# Designing a minibinder for a Streptomyces STAS domain

The target is a STAS domain-containing protein from Streptomyces. Its binding site is a largely hydrophobic surface of helices and loops, bordered by charged residues.

Target sequence: MYLSNYHIADRLVIEVPEIIDIANTGQVAAGLEDLLRAPAANGVVIDLRAPIITVAGLQTLLSCQRTAREHGVTLSVAADRPMVRKAFRLTGVHRTIPVHSSLADALAAA

Starting binder, a helical minibinder of 76 residues: MNSEAEELIYVLVLANIRYLREKKKSGFSEKEIEKIIKKFLKEAKKFLKENSDLNDEDLKIDESEFISFIERKVNQ

Backbone model:
Amino acid sequence: MYLSNYHIADRLVIEVPEIIDIANTGQVAAGLEDLLRAPAANGVVIDLRAPIITVAGLQTLLSCQRTAREHGVTLSVAADRPMVRKAFRLTGVHRTIPVHSSLADALAAA
Amino acid sequence: MNSEAEELIYVLVLANIRYLREKKKSGFSEKEIEKIIKKFLKEAKKFLKENSDLNDEDLKIDESEFISFIERKVNQ
């Protein structure tokens, strides 16, 4: 699956505009992992724009974090929707993957 | 019952609504749809237990009420 992406300074931003669900998680994961293997950047920010997230979505992001670590690349998430950030917090995923309320905050924290 | 945890469980399962509607449209019976909903509920609880401080008491939910709610959304 093609995922829109661009560089800002030394970071690669990858846009994920849709809900990651059981039907698309394989395609989304493949797209993310392709970019993570050669980001041409010191770090990656995944920009989650969907209003909600599934278990499949959270599992995809955890898999991406493992891939990023394997390639020596930092990974963080920008999630502007409160329910997505709440899902990170209540599941504990925020302890593994930094999550920010905006892309600007995610880029500034690196 | 933790009300934030219950809300999250509802959200995590409802986020698969497109998949559930597609299965119904493809000819899955109500019983087959119910089985999938139960699987998603079990997966959501397992994920929360494995990745959070939430315990079984925090994740206790009326399964019959939950399934009825999701099925109503599938049928909308």

All structures and binding effects here come from computation, and none is measured. Each step changes the running best and is compared with it.

## The second helix and the charged edge

Step 1. What happens with isoleucine in place of the binder's Phe40 and glutamine in place of Leu48?

Result: predicted binding is greatly reduced. Phe40 originally rests against the target's Ile22, and Leu48 against its Thr91. The variant has no reliable placement, so the effects of a smaller side chain and a more polar one cannot be separated.

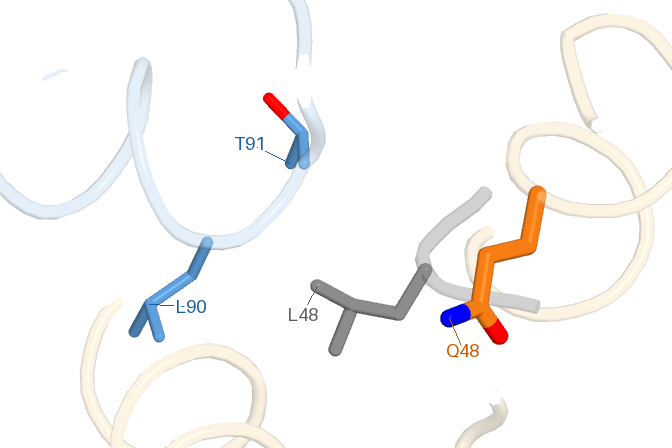
Glutamine in place of Leu48 near Leu90 and Thr91, with the old side chain gray, the new one orange and target residues blue. These views use one predicted model apiece and draw its polar contacts as dashes; the text goes by what most predictions agree on, which may be fewer bonds.

Step 2. How does aspartate fare in place of Glu4, in the binder's first helix?

Result: the change is predicted to be harmless, though it is not kept. Glutamate touches the target's Lys86 and Leu90 and forms salt bridges with Lys86 and Arg89. The shorter acid loses only the Arg89 bridge, which appears dispensable.

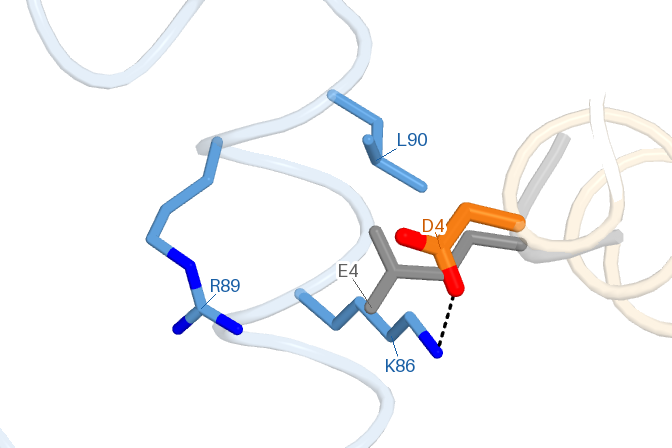
Aspartate in place of Glu4, with the target's Lys86, Arg89 and Leu90.

Step 3. What about glutamine in place of the binder's Glu4?

Result: the modelled interaction gets weaker. Glutamine is similar in size but neutral. It still touches the target's Leu90 but loses both salt bridges, suggesting that charge matters more than length here.

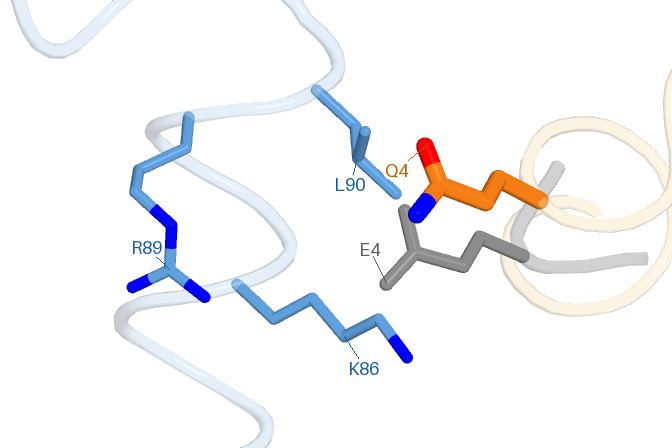
Glutamine in place of Glu4, with the target's Lys86, Arg89 and Leu90.

Step 4. What does leucine do in place of the binder's Phe47?

Result: a large predicted loss. From the second helix, the phenyl ring fills a mostly hydrophobic pocket formed by the target's Val55, Leu58, Gln59, Leu62, Thr91 and Val93. With leucine the complex is uncertain, perhaps because a smaller side chain leaves that space underfilled.

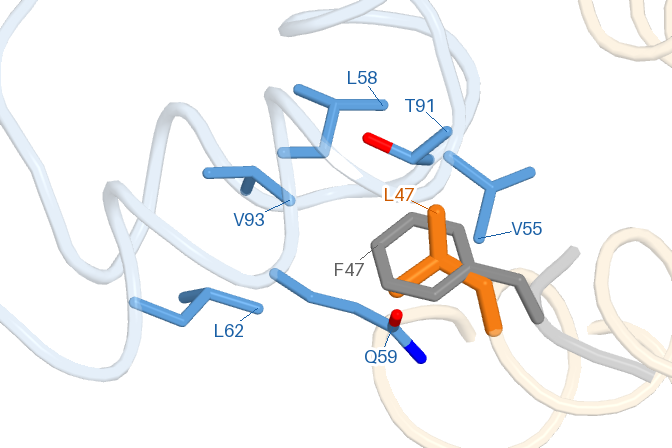
Leucine in place of Phe47, with the target's Val55, Leu58, Gln59, Leu62, Thr91 and Val93.

## Where both helices meet the target

Step 5. How does isoleucine compare in place of the binder's Leu12?

Result: predicted binding is essentially unchanged, and the starting design stays. Both isomers lie against the target's Thr54 and Val55. Elsewhere, the binder's Glu4 loses its side-on contact with the target's Lys86, at no evident cost.

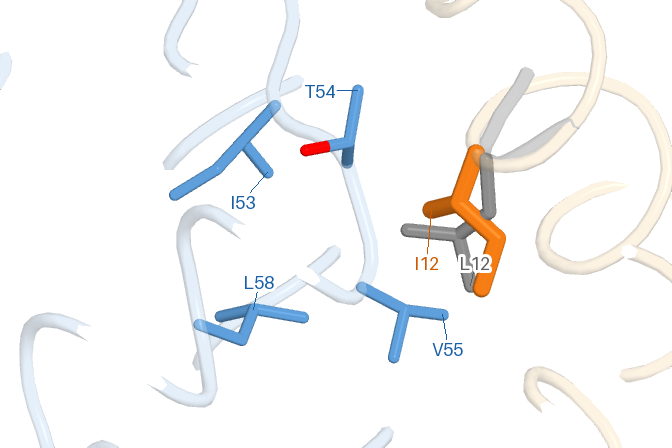
Isoleucine in place of Leu12, with the target's Ile53, Thr54, Val55 and Leu58.

Step 6. What follows from valine in place of the binder's Asn16 and tyrosine in place of Leu48?

Result: the pair is predicted to be very harmful. Valine's side chain cannot make Asn16's hydrogen bond to the backbone of the target's Ile22, and tyrosine adds bulk beside the target's Thr91. Either could be responsible, as no dependable complex emerges.

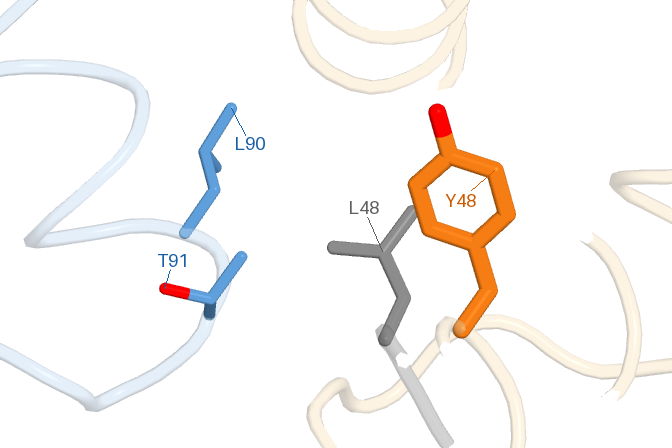
Tyrosine in place of Leu48, with the target's Leu90 and Thr91.

Step 7. How does the binder fare with glutamine in place of Glu7, phenylalanine in place of Leu12 and valine in place of Phe47?

Result: predicted binding is about the same, and the changes are not kept. Gln7 stays against the target's Met83 and trades a salt bridge to its Lys86 for a hydrogen bond. Val47 touches only the target's Thr91, which the binder's Leu48 and Ser52 no longer contact.

Meanwhile, Phe12 extends beyond the target's Thr54 and Val55 to Ile53, Leu58, Ala87 and Thr91. The new ring covers part of the old ring's territory and may compensate for it, though no variant isolates that effect.

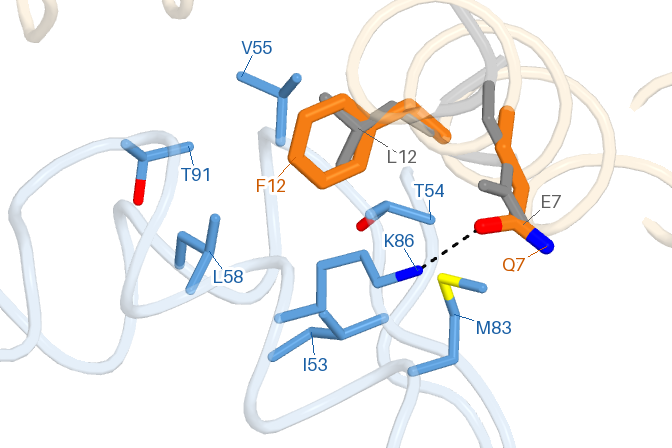
Phenylalanine in place of Leu12 and glutamine in place of Glu7, with target residues including Val55, Leu58, Met83, Lys86 and Thr91.

## The start of the first helix

Step 8. What does serine do in place of the binder's Glu4?

Result: the modelled interaction gets much weaker, with no trustworthy arrangement of the two proteins. Serine lacks both the charge that pairs with the target's Lys86 and much of the bulk that meets its Leu90, which may explain why it fares worse than glutamine.

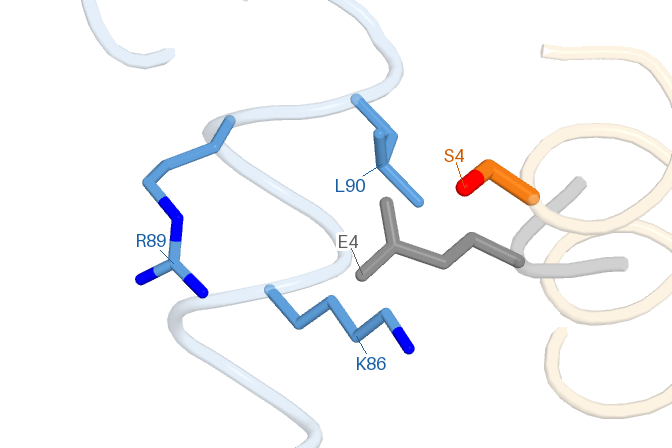
Serine in place of Glu4, with the target's Lys86, Arg89 and Leu90.

Step 9. What about aspartate in place of the binder's Glu4 together with isoleucine in place of Leu8?

Result: a large predicted gain, and this becomes the running best. Asp4 keeps the salt bridge to the target's Lys86 and the contact with its Leu90. Ile8 meets the target's Ala87 and Leu90, just as leucine does.

Aspartate alone makes little difference in step 2, which points to isoleucine or the combination. Branching nearer the backbone may fit better, but the contacts do not explain the gain.

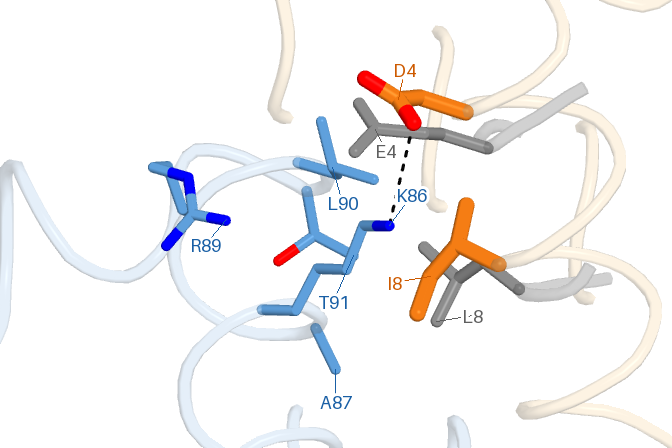
Isoleucine in place of Leu8 and aspartate in place of Glu4, with the target's Lys86, Ala87, Arg89, Leu90 and Thr91.

## Around the hydrophobic center

Step 10. What happens with arginine in place of the binder's Leu12, glutamine in place of Leu14 and glutamate in place of Asp53?

Result: the variant is far inferior by the score and cannot be positioned reliably. Beforehand, Leu12 meets the target's Thr54 and Val55, Leu14 grazes its Ile52, and Asp53 forms a salt bridge with its Arg95. Burying arginine's charge is a plausible problem, but any of these changes could contribute.

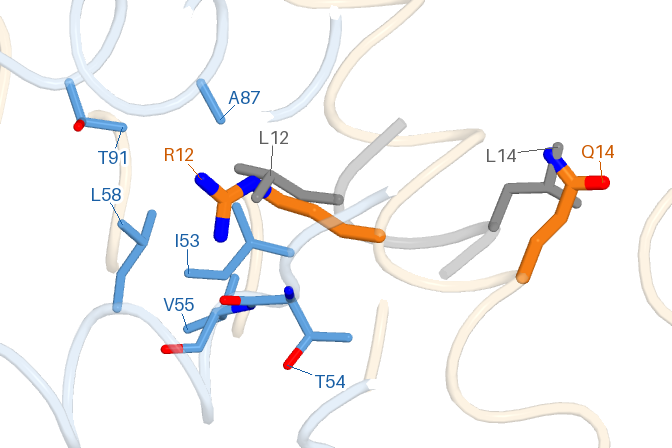
Arginine in place of Leu12 and glutamine in place of Leu14, with target residues including Ile53, Thr54, Val55 and Leu58.

Step 11. How does the binder respond to methionine in place of Tyr19 and leucine in place of Phe47?

Result: predicted binding is sharply reduced, and the docking becomes uncertain. One ring is removed from beside the target's Ile22 and another from the pocket. Leucine alone causes a similar loss in step 4, so little can be concluded about methionine.

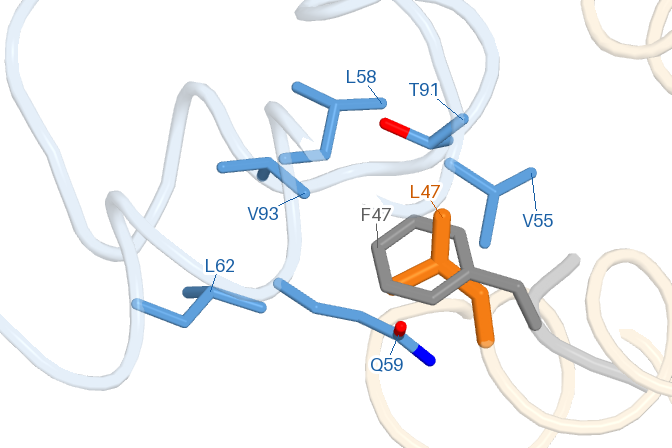
Leucine in place of Phe47, with the target's Val55, Leu58, Gln59, Leu62, Thr91 and Val93.

## The third helix, the first helix and the loop

Step 12. What is the effect of leucine in place of Glu71, in the binder's third helix?

Result: the change is predicted to be very harmful, leaving no credible complex. Glu71 has no consistent contact with the target, so the interface offers no explanation. An effect on the binder's own fold is possible.

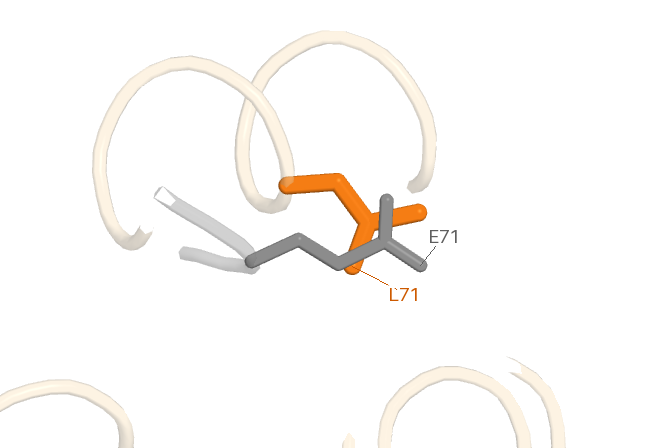
Leucine in place of Glu71, with no target residue close enough to be drawn.

Step 13. What about glycine in place of the binder's Ala15?

Result: predicted binding is greatly improved, and glycine is carried forward. Alanine presses against the target's Ile52, Ile53 and Thr54, whereas glycine only brushes Ile19, Asp21, Ile52 and Thr54.

Its neighbors gain contacts: the binder's Ile8 reaches the target's Lys86, Leu12 reaches Ile53, and Asn16 recovers the hydrogen bond to the Ile22 backbone seen in the starting design. Glycine usually destabilizes helices, but removing a methyl group here may let the helix settle closer.

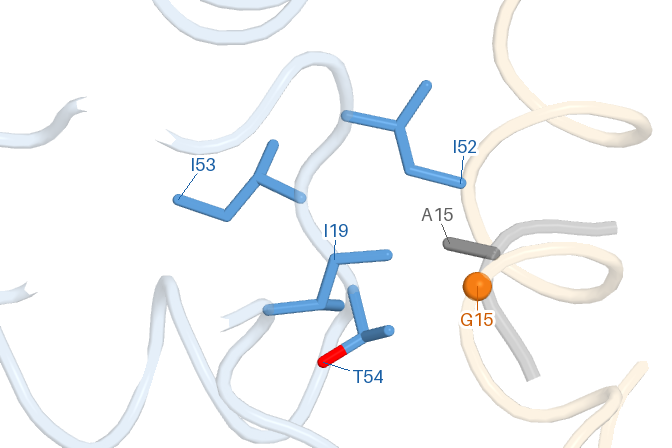
Glycine in place of Ala15, with the target's Ile19, Ile52, Ile53 and Thr54.

Step 14. What comes of proline in place of the binder's Met1, valine in place of Glu6 and phenylalanine in place of Leu54?

Result: the modelled interaction gets stronger, and all three are kept. Positions 1 and 6 make no lasting target contact before or after. In the loop, Phe54 meets the target's Leu90 as leucine does. The binder's Asp4 and Glu7 lose side-on contacts with the target's Lys86 and Met83, respectively. The larger ring may cover Leu90 better, but the source of the gain is unresolved.

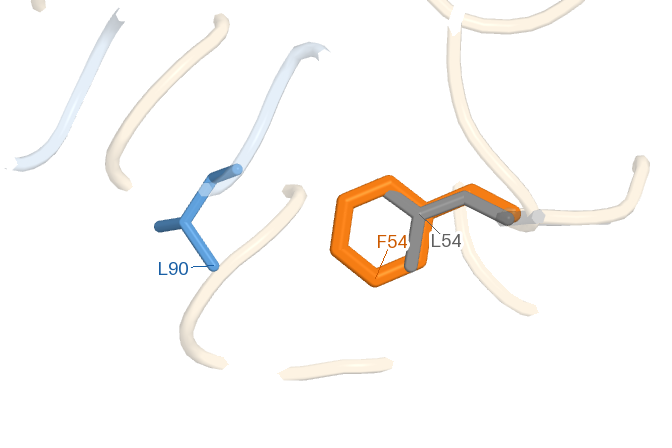
Phenylalanine in place of Leu54, with the target's Leu90.

## The target's Thr91 and its surroundings

Step 15. How does the binder fare with isoleucine in place of Asp4 and glutamate in place of Leu48?

Result: a large predicted loss, without a well-defined complex. Isoleucine removes the acid paired with the target's Lys86, while glutamate puts a charge where leucine meets its Thr91. Both are plausible causes.

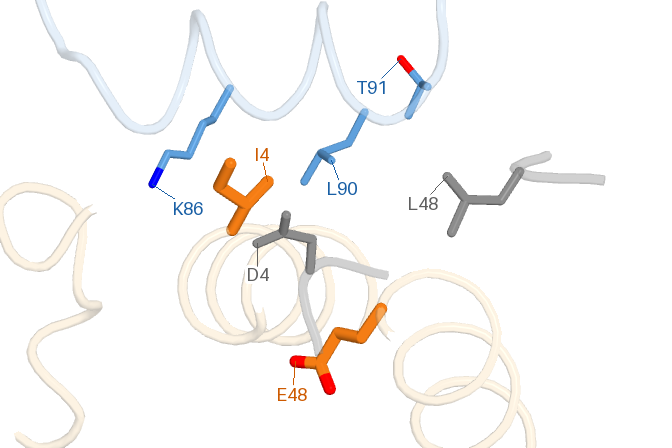
Isoleucine in place of Asp4 and glutamate in place of Leu48, with the target's Lys86, Leu90 and Thr91.

Step 16. What does glycine do in place of the binder's Phe47?

Result: predicted binding is greatly reduced, and the binder's placement is unreliable. Glycine presumably leaves the pocket around the target's Leu58 and Leu62 empty, with no ring at binder position 12 to compensate.

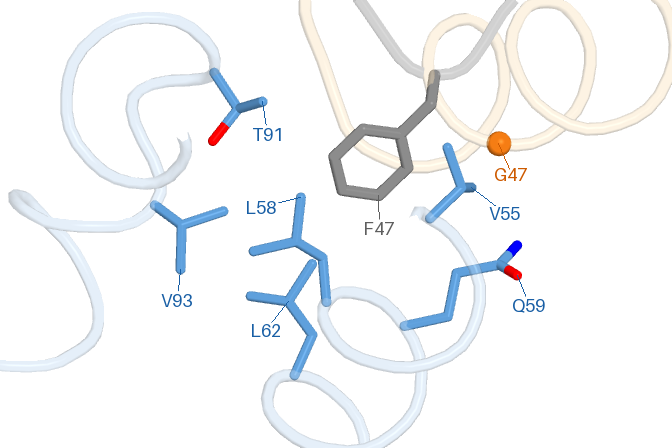
Glycine in place of Phe47, with the target's Val55, Leu58, Gln59, Leu62, Thr91 and Val93.

Step 17. What happens with methionine in place of the binder's Leu12, serine in place of Leu48 and lysine in place of Ser52?

Result: the modelled interaction gets much weaker. Met12 keeps the target's Val55 but exchanges Ile53 and Thr54 for Leu58 and Thr91. Ser48 only skims Thr91. Lys52 touches the target's Leu90 and Thr91, but the backbone hydrogen bond from Ser52 to Thr91 disappears.

The binder's Asn16 and Phe54 also lose close contact with the target's Ile22 and Leu90, respectively. The fit seems to loosen broadly, with no single change identifiable as the cause.

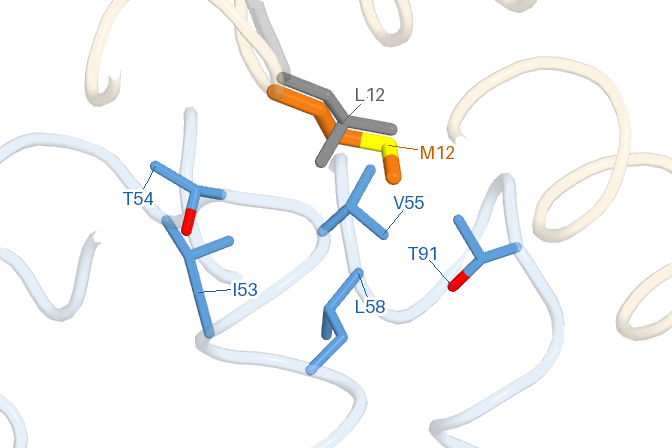
Methionine in place of Leu12, with the target's Ile53, Thr54, Val55, Leu58 and Thr91.

Step 18. What about lysine in place of the binder's Glu43 and tyrosine in place of Phe47?

Result: the pair is far inferior by the score and yields no convincing complex. Glu43 only grazes the target's Val55, while Phe47 fills the pocket. Tyrosine's hydroxyl may be hard to bury there, but the charge reversal could also matter.

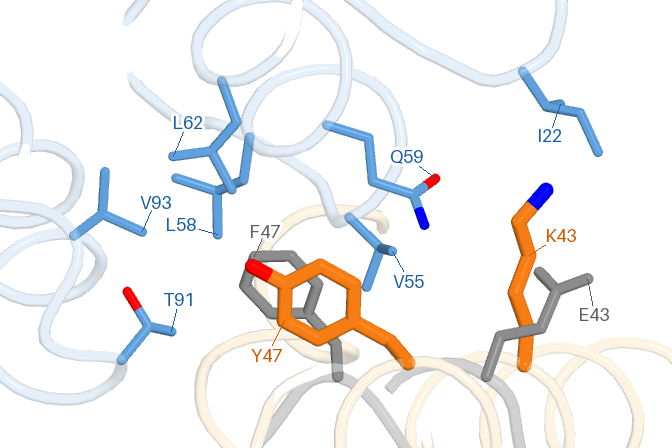
Tyrosine in place of Phe47 and lysine in place of Glu43, with target residues including Ile22, Val55, Leu58, Leu62 and Thr91.

## What this target wants

The best design overall comes from step 14, carrying Pro1, Asp4, Val6, Ile8, Gly15 and Phe54. Its predicted binding is much improved over the start, and its interface is modelled with confidence.

Final binder: PNSDAVEIIYVLVLGNIRYLREKKKSGFSEKEIEKIIKKFLKEAKKFLKENSDFNDEDLKIDESEFISFIERKVNQ

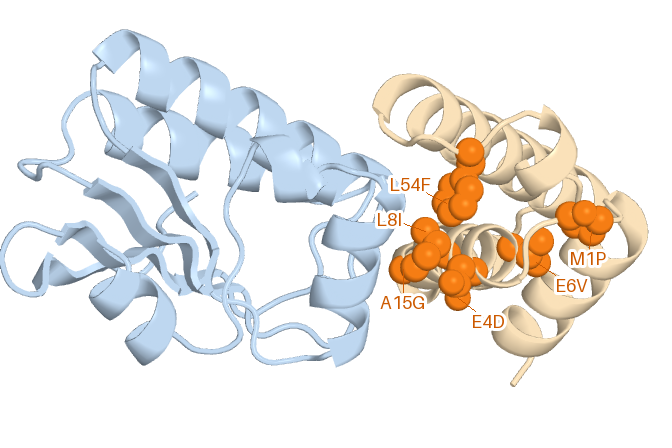
The whole final complex, with the target pale blue, the binder pale orange and side chains that differ from the start as orange spheres.

Along the binder's first helix, the predictions favor an acid at position 4 facing the target's Lys86, isoleucine at 8 against its Ala87 and Leu90, and glycine at 15 beside its Ile52 and Thr54. Position 12 accepts leucine or isoleucine against the target's Thr54 and Val55.

In the second helix, they favor phenylalanine at 47 in the hydrophobic pocket. A smaller residue is tolerated only in the variant that also carries Phe12 and Gln7. The favored design also keeps Asn16, Tyr19 and Phe40 around the target's Ile22, Leu48 and Ser52 against its Thr91, Asp53 paired with its Arg95, and Phe54 against its Leu90, although none of these is changed alone.

The predictions argue against neutralizing binder position 4, shrinking Phe47 without compensation and putting leucine in place of Glu71. More tentatively, they discourage adding charged or polar groups at the hydrophobic contacts made by positions 12, 47 and 48.